# Reading an antibody interface with DNA-damage-inducible protein I

The starting design is an antibody Fv that sits across the loops, strands and helices of DNA-damage-inducible protein I from Photobacterium damselae. Nothing here is measured in a lab: the structures are predicted, and each outcome is a model's judgment of the interface.

Target: MLRIDLQIPKEGAGLPKDGIELIESELDHRIHCRWPDALIRVRRGTNTNLSISGTVKDEKEAISQIIEEMFDEAADWLYVQ

Starting design: VH: EVQLVQSGAEVKKPGASVKVSCKASGYTFAVYTTHWVRQAPGQGLEWIGGIFPDDGFTFYRRKFQGRVTMTADTSTSTVYMELSSLRSEDTAVYYCARLRIFGSRLDYWGQGTLVTVSS VL: DVQVTQSPSSLSASVGDRVTITCRSSESISFFSFLNGLSWYLHKPGKAPQLLIYEASKRASGVPDRFSGSGSGTDFTLTISSLQPEDFATYYCQQGDEYLITFGQGTKVEIK

Structure prediction before any mutation:
Amino acid sequence: MLRIDLQIPKEGAGLPKDGIELIESELDHRIHCRWPDALIRVRRGTNTNLSISGTVKDEKEAISQIIEEMFDEAADWLYVQ
Amino acid sequence: EVQLVQSGAEVKKPGASVKVSCKASGYTFAVYTTHWVRQAPGQGLEWIGGIFPDDGFTFYRRKFQGRVTMTADTSTSTVYMELSSLRSEDTAVYYCARLRIFGSRLDYWGQGTLVTVSS
Amino acid sequence: DVQVTQSPSSLSASVGDRVTITCRSSESISFFSFLNGLSWYLHKPGKAPQLLIYEASKRASGVPDRFSGSGSGTDFTLTISSLQPEDFATYYCQQGDEYLITFGQGTKVEIK
């Protein structure tokens, strides 16, 4: 079972109001296109951390690329007023 | 195109303060932290600190804590760095550069600002 | 505090030479390199630093093919396959993220 856990620092992340919810929603949309049953969690913690489990290295690399592209495009979905 | 344009050279006396500006254009300002890096004559690159422009939160290298203040004006897409209690060893070229949130690289840099501290 | 150490501090080479610069980080770089991956910069006097390599091995836009990066964990290498006159510069490796950035001490490449 594919599980993606993204941890974001408690302070100084520079996120807008509801930023955690926005990140989780965007990650859901991008990942569930290819892995509809993936378990996704975004939470605050002590540092930035990404954990991908329940899959193989090639899929971890593909998912990592999707997440990198998601943040490359953050102006389109995270900082919208 | 992405640009970071800095204010001009400054000459200061020991004990004074200096405030350098960095105006950003060609990108969504809130997506990128802005960092300050300096190089003193004969020295390597030294990170000073960075600012999250959306909420103004700052992280400073411990060496500069208490002497540096960074601020952002989102209406003009400009970051400011103020360094106080200047000493001769603060003579350096000061650069601003951007780093995307959840990124690790400084992909665009300002042209640099020479700050000279002399009596 | 993360420490990043470059070797050598300086070198002399001729046009056409293969040049190798190494960088060692005191902390291991994560599998997800976009979060805290290693970058390489070129810096010439009077100019802003220029990003060459990011995430250990990815070339920045407009950087010639003769520049390549490799490595993982704590040990990283920048290679210039055939040194050109314009490659005469100081090179820096860098690790970190938006909260803490650490540069190596630099490697000065001189043409001789």
């Amino acid at each position: 079972m594919l599980r993606i856990d993204l941890q974001i620092p408690k302070e100084g992340a520079g996120l807008p109001k509801d930023g955690i919810e926005l990140i989780e929603s965007e990650l859901d949309h991008r990942i569930h296109c290819r892995w509809p049953d993936a378990l996704i969690r975004v939470r605050r913690g002590t540092n930035t951390n990404l954990s991908i489990s329940g899959t193989v290295k090639d899929e971890k690399e593909a998912i990592s690329q999707i997440i990198e592209e998601m943040f490359d495009e953050a102006a389109d979905w995270l900082y919208v007023q | 195109e992405v640009q970071l344009v800095q204010s001009g050279a400054e000459v200061k006396k020991p004990g004074a303060s200096v405030k350098v500006s960095c105006k950003a254009s060609g990108y969504t300002f809130a997506v990128y932290t802005t960092h300050w890096v300096r190089q003193a004559p004969g020295q390597g690159l030294e990170w000073i600190g960075g600012i999250f422009p959306d909420d103004g939160f700052t992280f400073y290298r411990r060496k500069f804590q208490g002497r540096v203040t960074m601020t952002a004006d989102t209406s003009t897409s400009t970051v400011y760095m103020e360094l106080s209690s200047l000493r001769s060893e603060d003579t350096a070229v000061y650069y601003c550069a951007r780093l995307r949130i959840f990124g690790s690289r400084l992909d665009y840099w300002g042209q640099g600002t020479l700050v000279t501290v002399s009596s | 505090d993360v420490q990043v150490t470059q070797s050598p501090s300086s070198l002399s080479a001729s046009v056409g030479d293969r040049v190798t610069i190494t960088c060692r980080s005191s902390e291991s770089i994560s599998f997800f390199s976009f979060l805290n991956g290693l970058s390489w910069y070129l810096h010439k006097p009077g100019k802003a630093p220029q990003l060459l390599i990011y995430e250990a091995s990815k070339r920045a836009s407009g950087v010639p093919d003769r520049f390549s990066g490799s490595g993982s964990g704590t040990d990283f290498t920048l290679t210039i396959s055939s040194l050109q006159p314009e490659d005469f510069a100081t090179y820096y490796c860098q690790q970190g993220d938006e909260y803490l950035i650490t540069f190596g001490q630099g490697t000065k490449v001189e043409i001789k």

Numbering is sequential along each chain. Heavy CDR-H2 and light CDR-L3 meet the target loop around Gly12, while CDR-H1 rests on target Ala75 and Tyr79. CDR-H3 covers target Phe71 and forms a salt bridge with Asp72. CDR-L1 spreads hydrophobic side chains over target Thr48, the Leu50 strand and the neighbouring helix.

## The light-chain loops

The first mutant, light L35H, ranks far lower than the start. The leucine lies against target Thr48, and with histidine there the model finds no reliable pose. A polar imidazole may be a poor substitute in this hydrophobic stretch of CDR-L1.

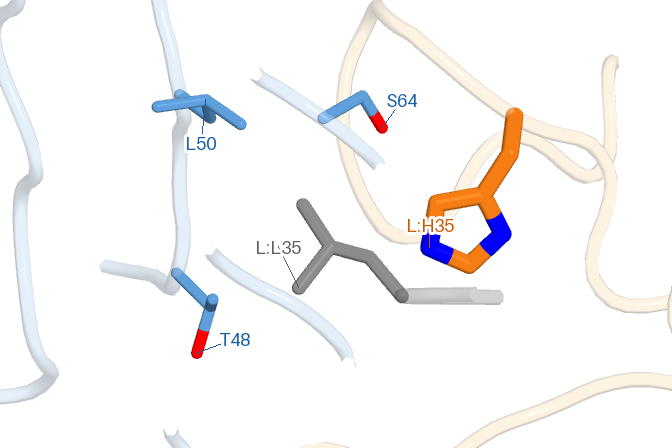
Light L35H is overlaid on the earlier pose, with the old side chain gray, the new one orange, and target Thr48, Leu50 and Ser64 blue. Each close-up shows one of several predicted models, with close polar atoms joined by dashes; some don't hold up in repeat predictions, and the text doesn't count them.

With heavy F57K/light Y99E, predicted binding is much weaker. Originally, heavy Phe57 touches target Glu11 and Gly12, while light Tyr99 lies against Pro9 and Gly12 and hydrogen-bonds to the Gly12 backbone. The mutant cannot be placed with confidence. Losing both rings could be responsible, as could adding a carboxylate near target Glu11.

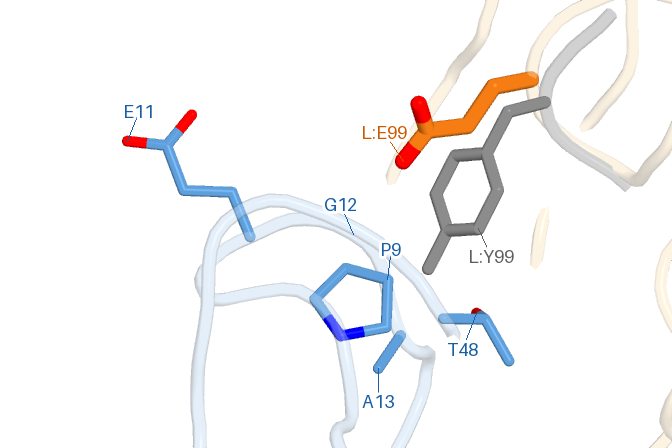
Light Y99E is superimposed on the earlier pose beside target Pro9, Glu11, Gly12, Ala13 and Thr48.

## CDR-H2 and the CDR-H3 arginines

Heavy D54Y outperforms the start in silico and becomes the running best. Aspartate reaches only target Tyr79, whereas tyrosine keeps that contact and extends to Gly14, Leu15 and Pro16. A broad ring plausibly suits this spot because it can lie against proline and exposed backbone while spanning two target loops. Heavy Asp55 also gains a hydrogen bond to the target Gly14 backbone, although light Tyr99 loses its bond to Gly12.

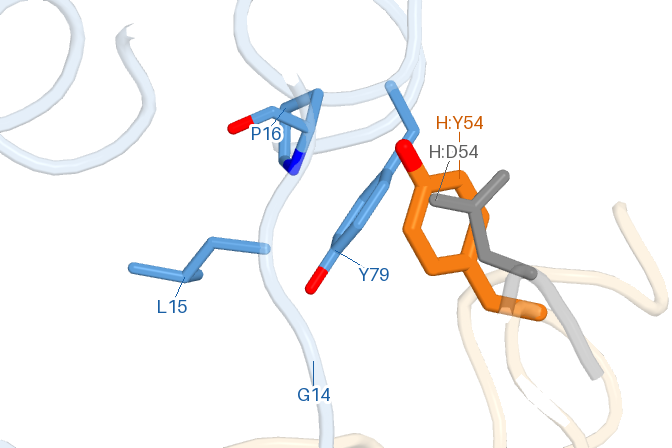
Heavy D54Y is shown with target Gly14, Leu15, Pro16 and Tyr79.

Adding heavy D55N/light I29V makes the design less likely to bind, by the model. The hydrogen bond from heavy Asp55 to target Gly14 disappears, and asparagine only grazes Gly14 and Leu15. Light position 29 has no consistent target contact either way. That points toward D55N, since an amide is a weaker acceptor than a carboxylate, but an indirect effect of I29V remains possible.

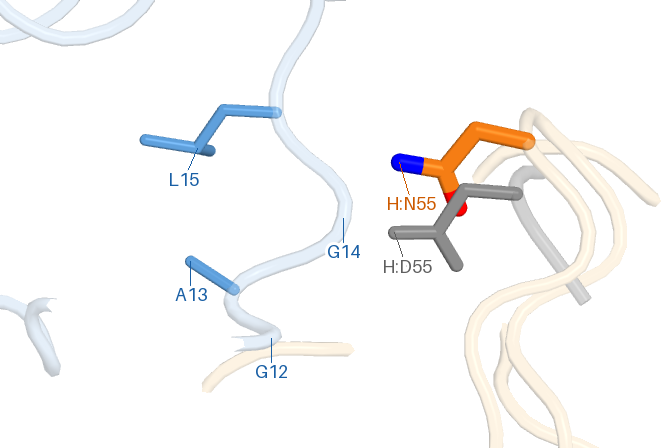
Heavy D55N appears beside target Gly12, Ala13, Gly14 and Leu15.

Heavy Y54L/R105G ranks far below the running best. It removes both the ring spanning target Pro16 and Tyr79 and the salt bridge from heavy Arg105 to target Glu68, and no dependable pose results. Glycine may also loosen CDR-H3, but these effects cannot be separated.

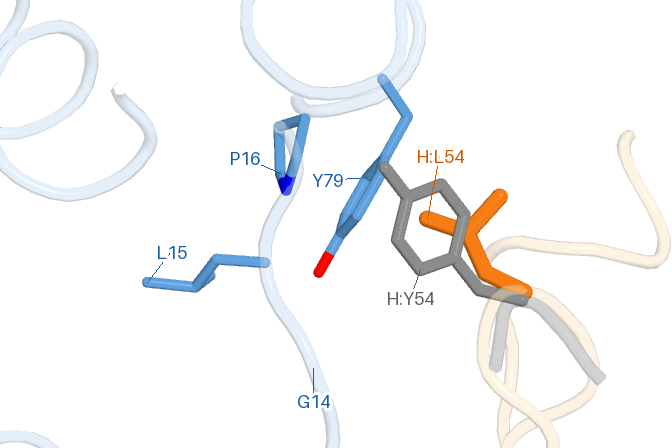
Heavy Y54L is laid onto the earlier pose with target Gly14, Leu15, Pro16 and Tyr79.

The single mutant heavy R100H is predicted to bind much more weakly. Arginine lies along target Phe71 and forms a salt bridge with Asp72. Histidine still touches Asp72 but loses both the bridge and Phe71, probably because it is shorter and mostly neutral. The changes spread: heavy Phe102 leaves target Ile8, and light Phe32 leaves Ile52 and Ser64. New contacts elsewhere do not compensate.

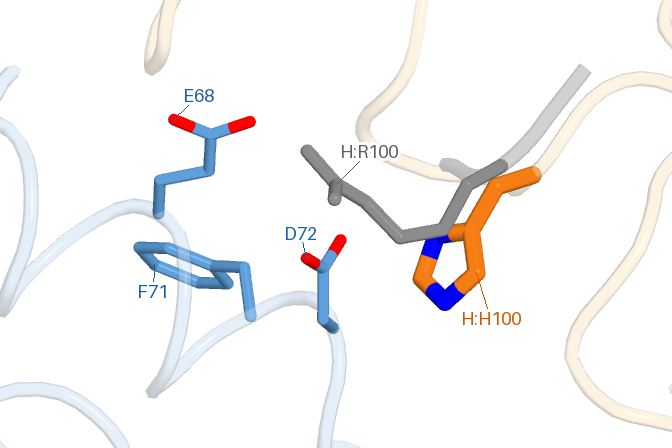
Heavy R100H is drawn with target Glu68, Phe71 and Asp72.

Heavy Y54I/R105Q underperforms badly in silico. The tyrosine's loop contacts and the arginine's charge pairing with target Glu68 are again given up, and the predicted complex is uncertain. Glutamine is a gentler replacement than glycine, yet it does not rescue a design lacking both ring and charge.

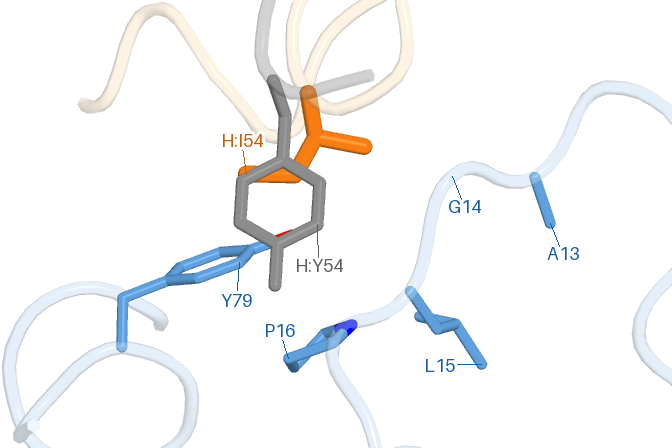
Heavy Y54I is shown among target Ala13, Gly14, Leu15, Pro16 and Tyr79.

Heavy Y54V, on its own, also ranks far lower. There is no trustworthy pose to inspect, but a short, branched valine presumably cannot span target Gly14 to Tyr79 as tyrosine does. Replacing heavy Tyr54 can therefore be enough for a large drop, so the earlier double mutants do not establish how much heavy Arg105 matters.

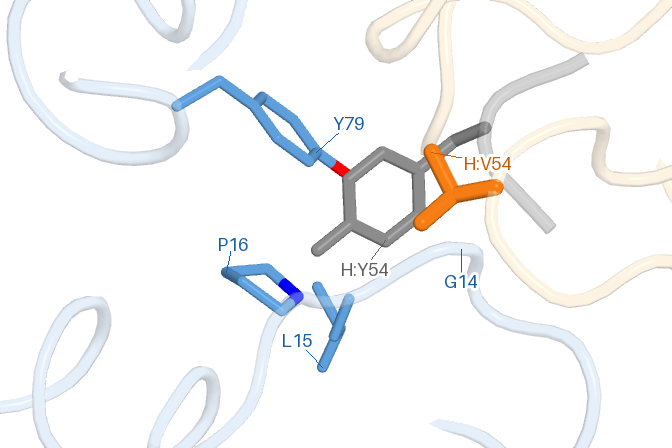
Heavy Y54V appears with target Gly14, Leu15, Pro16 and Tyr79.

## Around target Gly12 and Phe71

Predicted binding is stronger with heavy T33Y/F57K, and both mutations join D54Y in the running best. Heavy Thr33 makes no stable target contact, but tyrosine reaches Gly12 and Ala13 and hydrogen-bonds to the Ala13 backbone. Heavy Lys57 trades the phenylalanine's contact with those residues for a hydrogen bond to the Gly12 backbone. Heavy Arg100 also gains a salt bridge with target Glu68.

Glycine and alanine leave their backbone accessible, which may explain why long hydrogen-bonding side chains suit this loop. Neither mutation can take sole credit. Still, F57K is tolerated here, which casts suspicion on light Y99E in the earlier pairing.

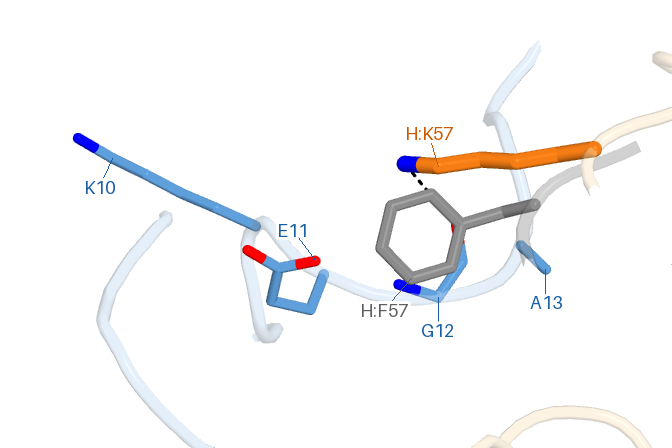
Heavy F57K is shown alongside target Lys10, Glu11, Gly12 and Ala13.

Heavy R100G/light F32V is far less likely to bind, by the model. In the running best, heavy Arg100 pairs with target Glu68 and Asp72, and light Phe32 covers Leu50 and Ile52. Shortening both leaves no convincing pose. This agrees with R100H, though the smaller hydrophobe in CDR-L1 may contribute too.

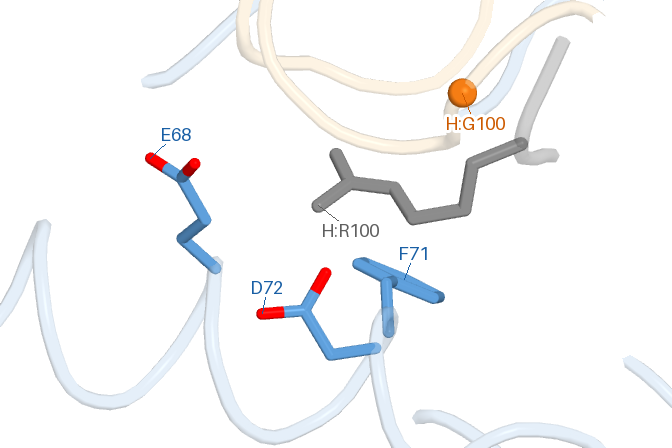
Heavy R100G is overlaid on the earlier pose near target Glu68, Phe71 and Asp72.

## Around target Tyr79 and Thr48

Heavy Y54F/light L35Y ranks much lower than the running best. Heavy Phe54 keeps target Tyr79 but exchanges Pro16 for Gln81. Light Tyr35 keeps target Leu50 but loses the leucine's contact with Thr48. The heavy tyrosine's hydroxyl may help orient its ring, or the light tyrosine may fit poorly, and this pair cannot distinguish the two.

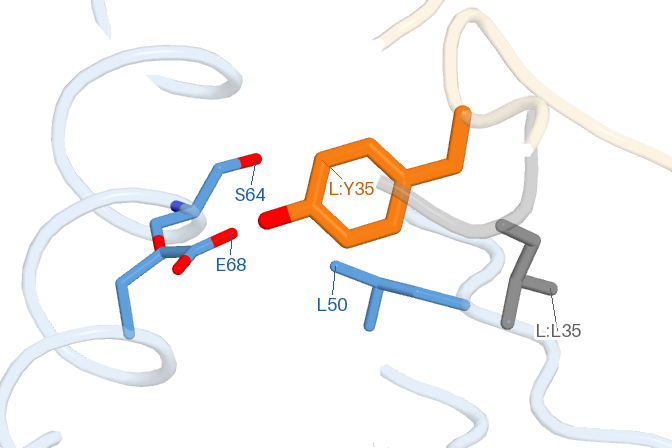
Light L35Y is drawn with target Leu50, Ser64 and Glu68, with the old binder laid onto the new pose.

For heavy Y54N/F102L, predicted binding is again far weaker. Heavy Asn54 retains target Tyr79 but not Pro16, and heavy Leu102 retains Ile8 and Phe71 but not Pro9. Heavy Lys57 also loses its backbone hydrogen bond. Each lost ring takes a proline contact with it, suggesting that aromatics help hold both ends of the target loop.

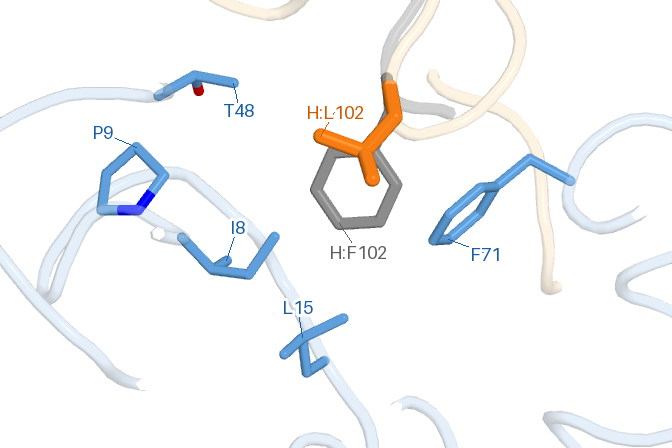
Heavy F102L appears among target Ile8, Pro9, Leu15, Thr48 and Phe71.

Heavy Y54E/light Y99L underperforms by a wide margin in silico. It replaces the heavy ring on target Pro16 and Tyr79 and the light ring on Glu11 and Gly12, and the model cannot settle on a pose. Given Y54V, the heavy mutation is a plausible cause, although it is not isolated.

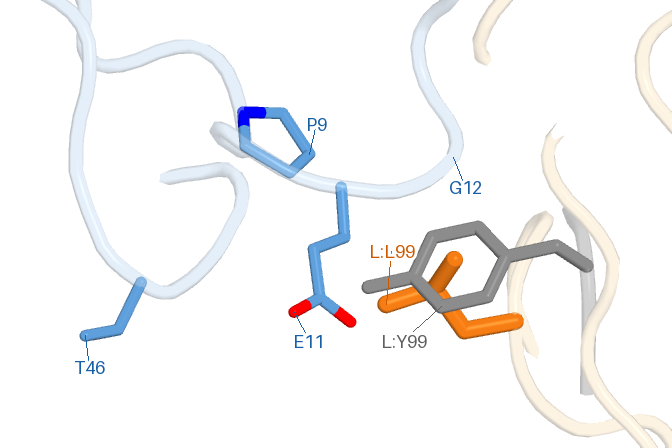
Light Y99L is shown with target Pro9, Glu11, Gly12 and Thr46.

Light L35F/Y99V is predicted to bind more tightly and becomes the running best. Light Phe35 touches target Thr48, where leucine touches both Thr48 and Leu50. Light Val99 merely brushes target Gly12, giving up the tyrosine's hold on Glu11 and Gly12. These thinner contacts do not explain the gain, but the result shows that light Tyr99 is dispensable in this background.

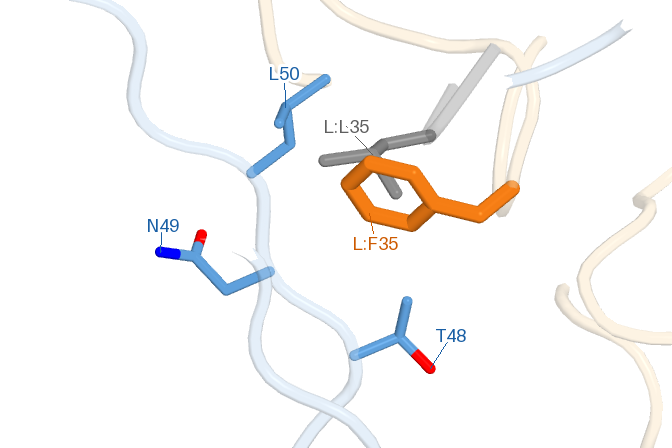
Light L35F is drawn beside target Thr48, Asn49 and Leu50.

Heavy V31D ranks far lower and is not kept. Valine nestles against target Ala75 and Tyr79, whereas the aspartate mutant has no reliable placement. The likely cost is burying a charge against a largely nonpolar patch.

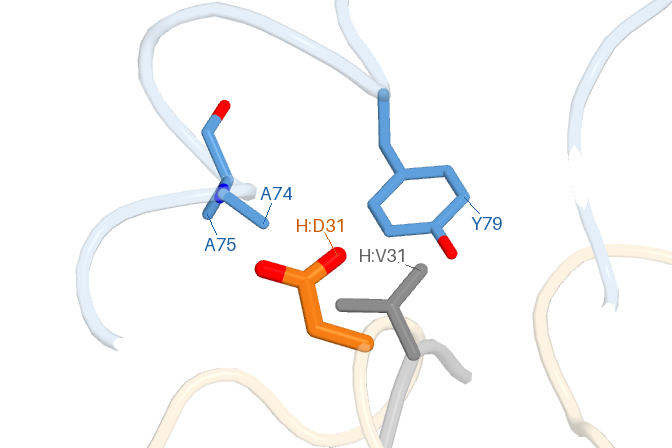
Heavy V31D appears with target Ala74, Ala75 and Tyr79.

## The whole interface

The best design overall carries heavy T33Y/D54Y/F57K and light L35F/Y99V. It ranks far higher than the start, and its interface is predicted with confidence.

Final design: VH: EVQLVQSGAEVKKPGASVKVSCKASGYTFAVYYTHWVRQAPGQGLEWIGGIFPYDGKTFYRRKFQGRVTMTADTSTSTVYMELSSLRSEDTAVYYCARLRIFGSRLDYWGQGTLVTVSS VL: DVQVTQSPSSLSASVGDRVTITCRSSESISFFSFFNGLSWYLHKPGKAPQLLIYEASKRASGVPDRFSGSGSGTDFTLTISSLQPEDFATYYCQQGDEVLITFGQGTKVEIK

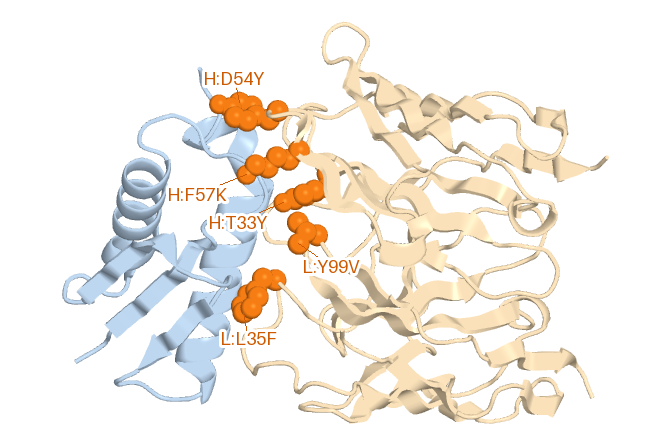
The final complex shows the target in pale blue and the binder in pale orange, with side chains that differ from the start as orange spheres.

The predictions most clearly favor tyrosine at heavy 54 across target Pro16 and Tyr79, arginine at heavy 100 against Glu68, Phe71 and Asp72, and a nonpolar side chain such as valine at heavy 31. At light 35, they favor leucine or phenylalanine against target Thr48.

With evidence only from paired mutations, they also favor heavy Tyr33, Asp55 and Lys57 as hydrogen-bond partners for the target backbone from Gly12 to Gly14. The same caution applies to keeping heavy Phe102 and light Phe32 on their hydrophobic patches, and heavy Arg105 beside target Glu68.

By these predictions, the things to avoid are removing the tyrosine at heavy 54, losing the long positive side chain at heavy 100, and placing aspartate at heavy 31 or histidine at light 35.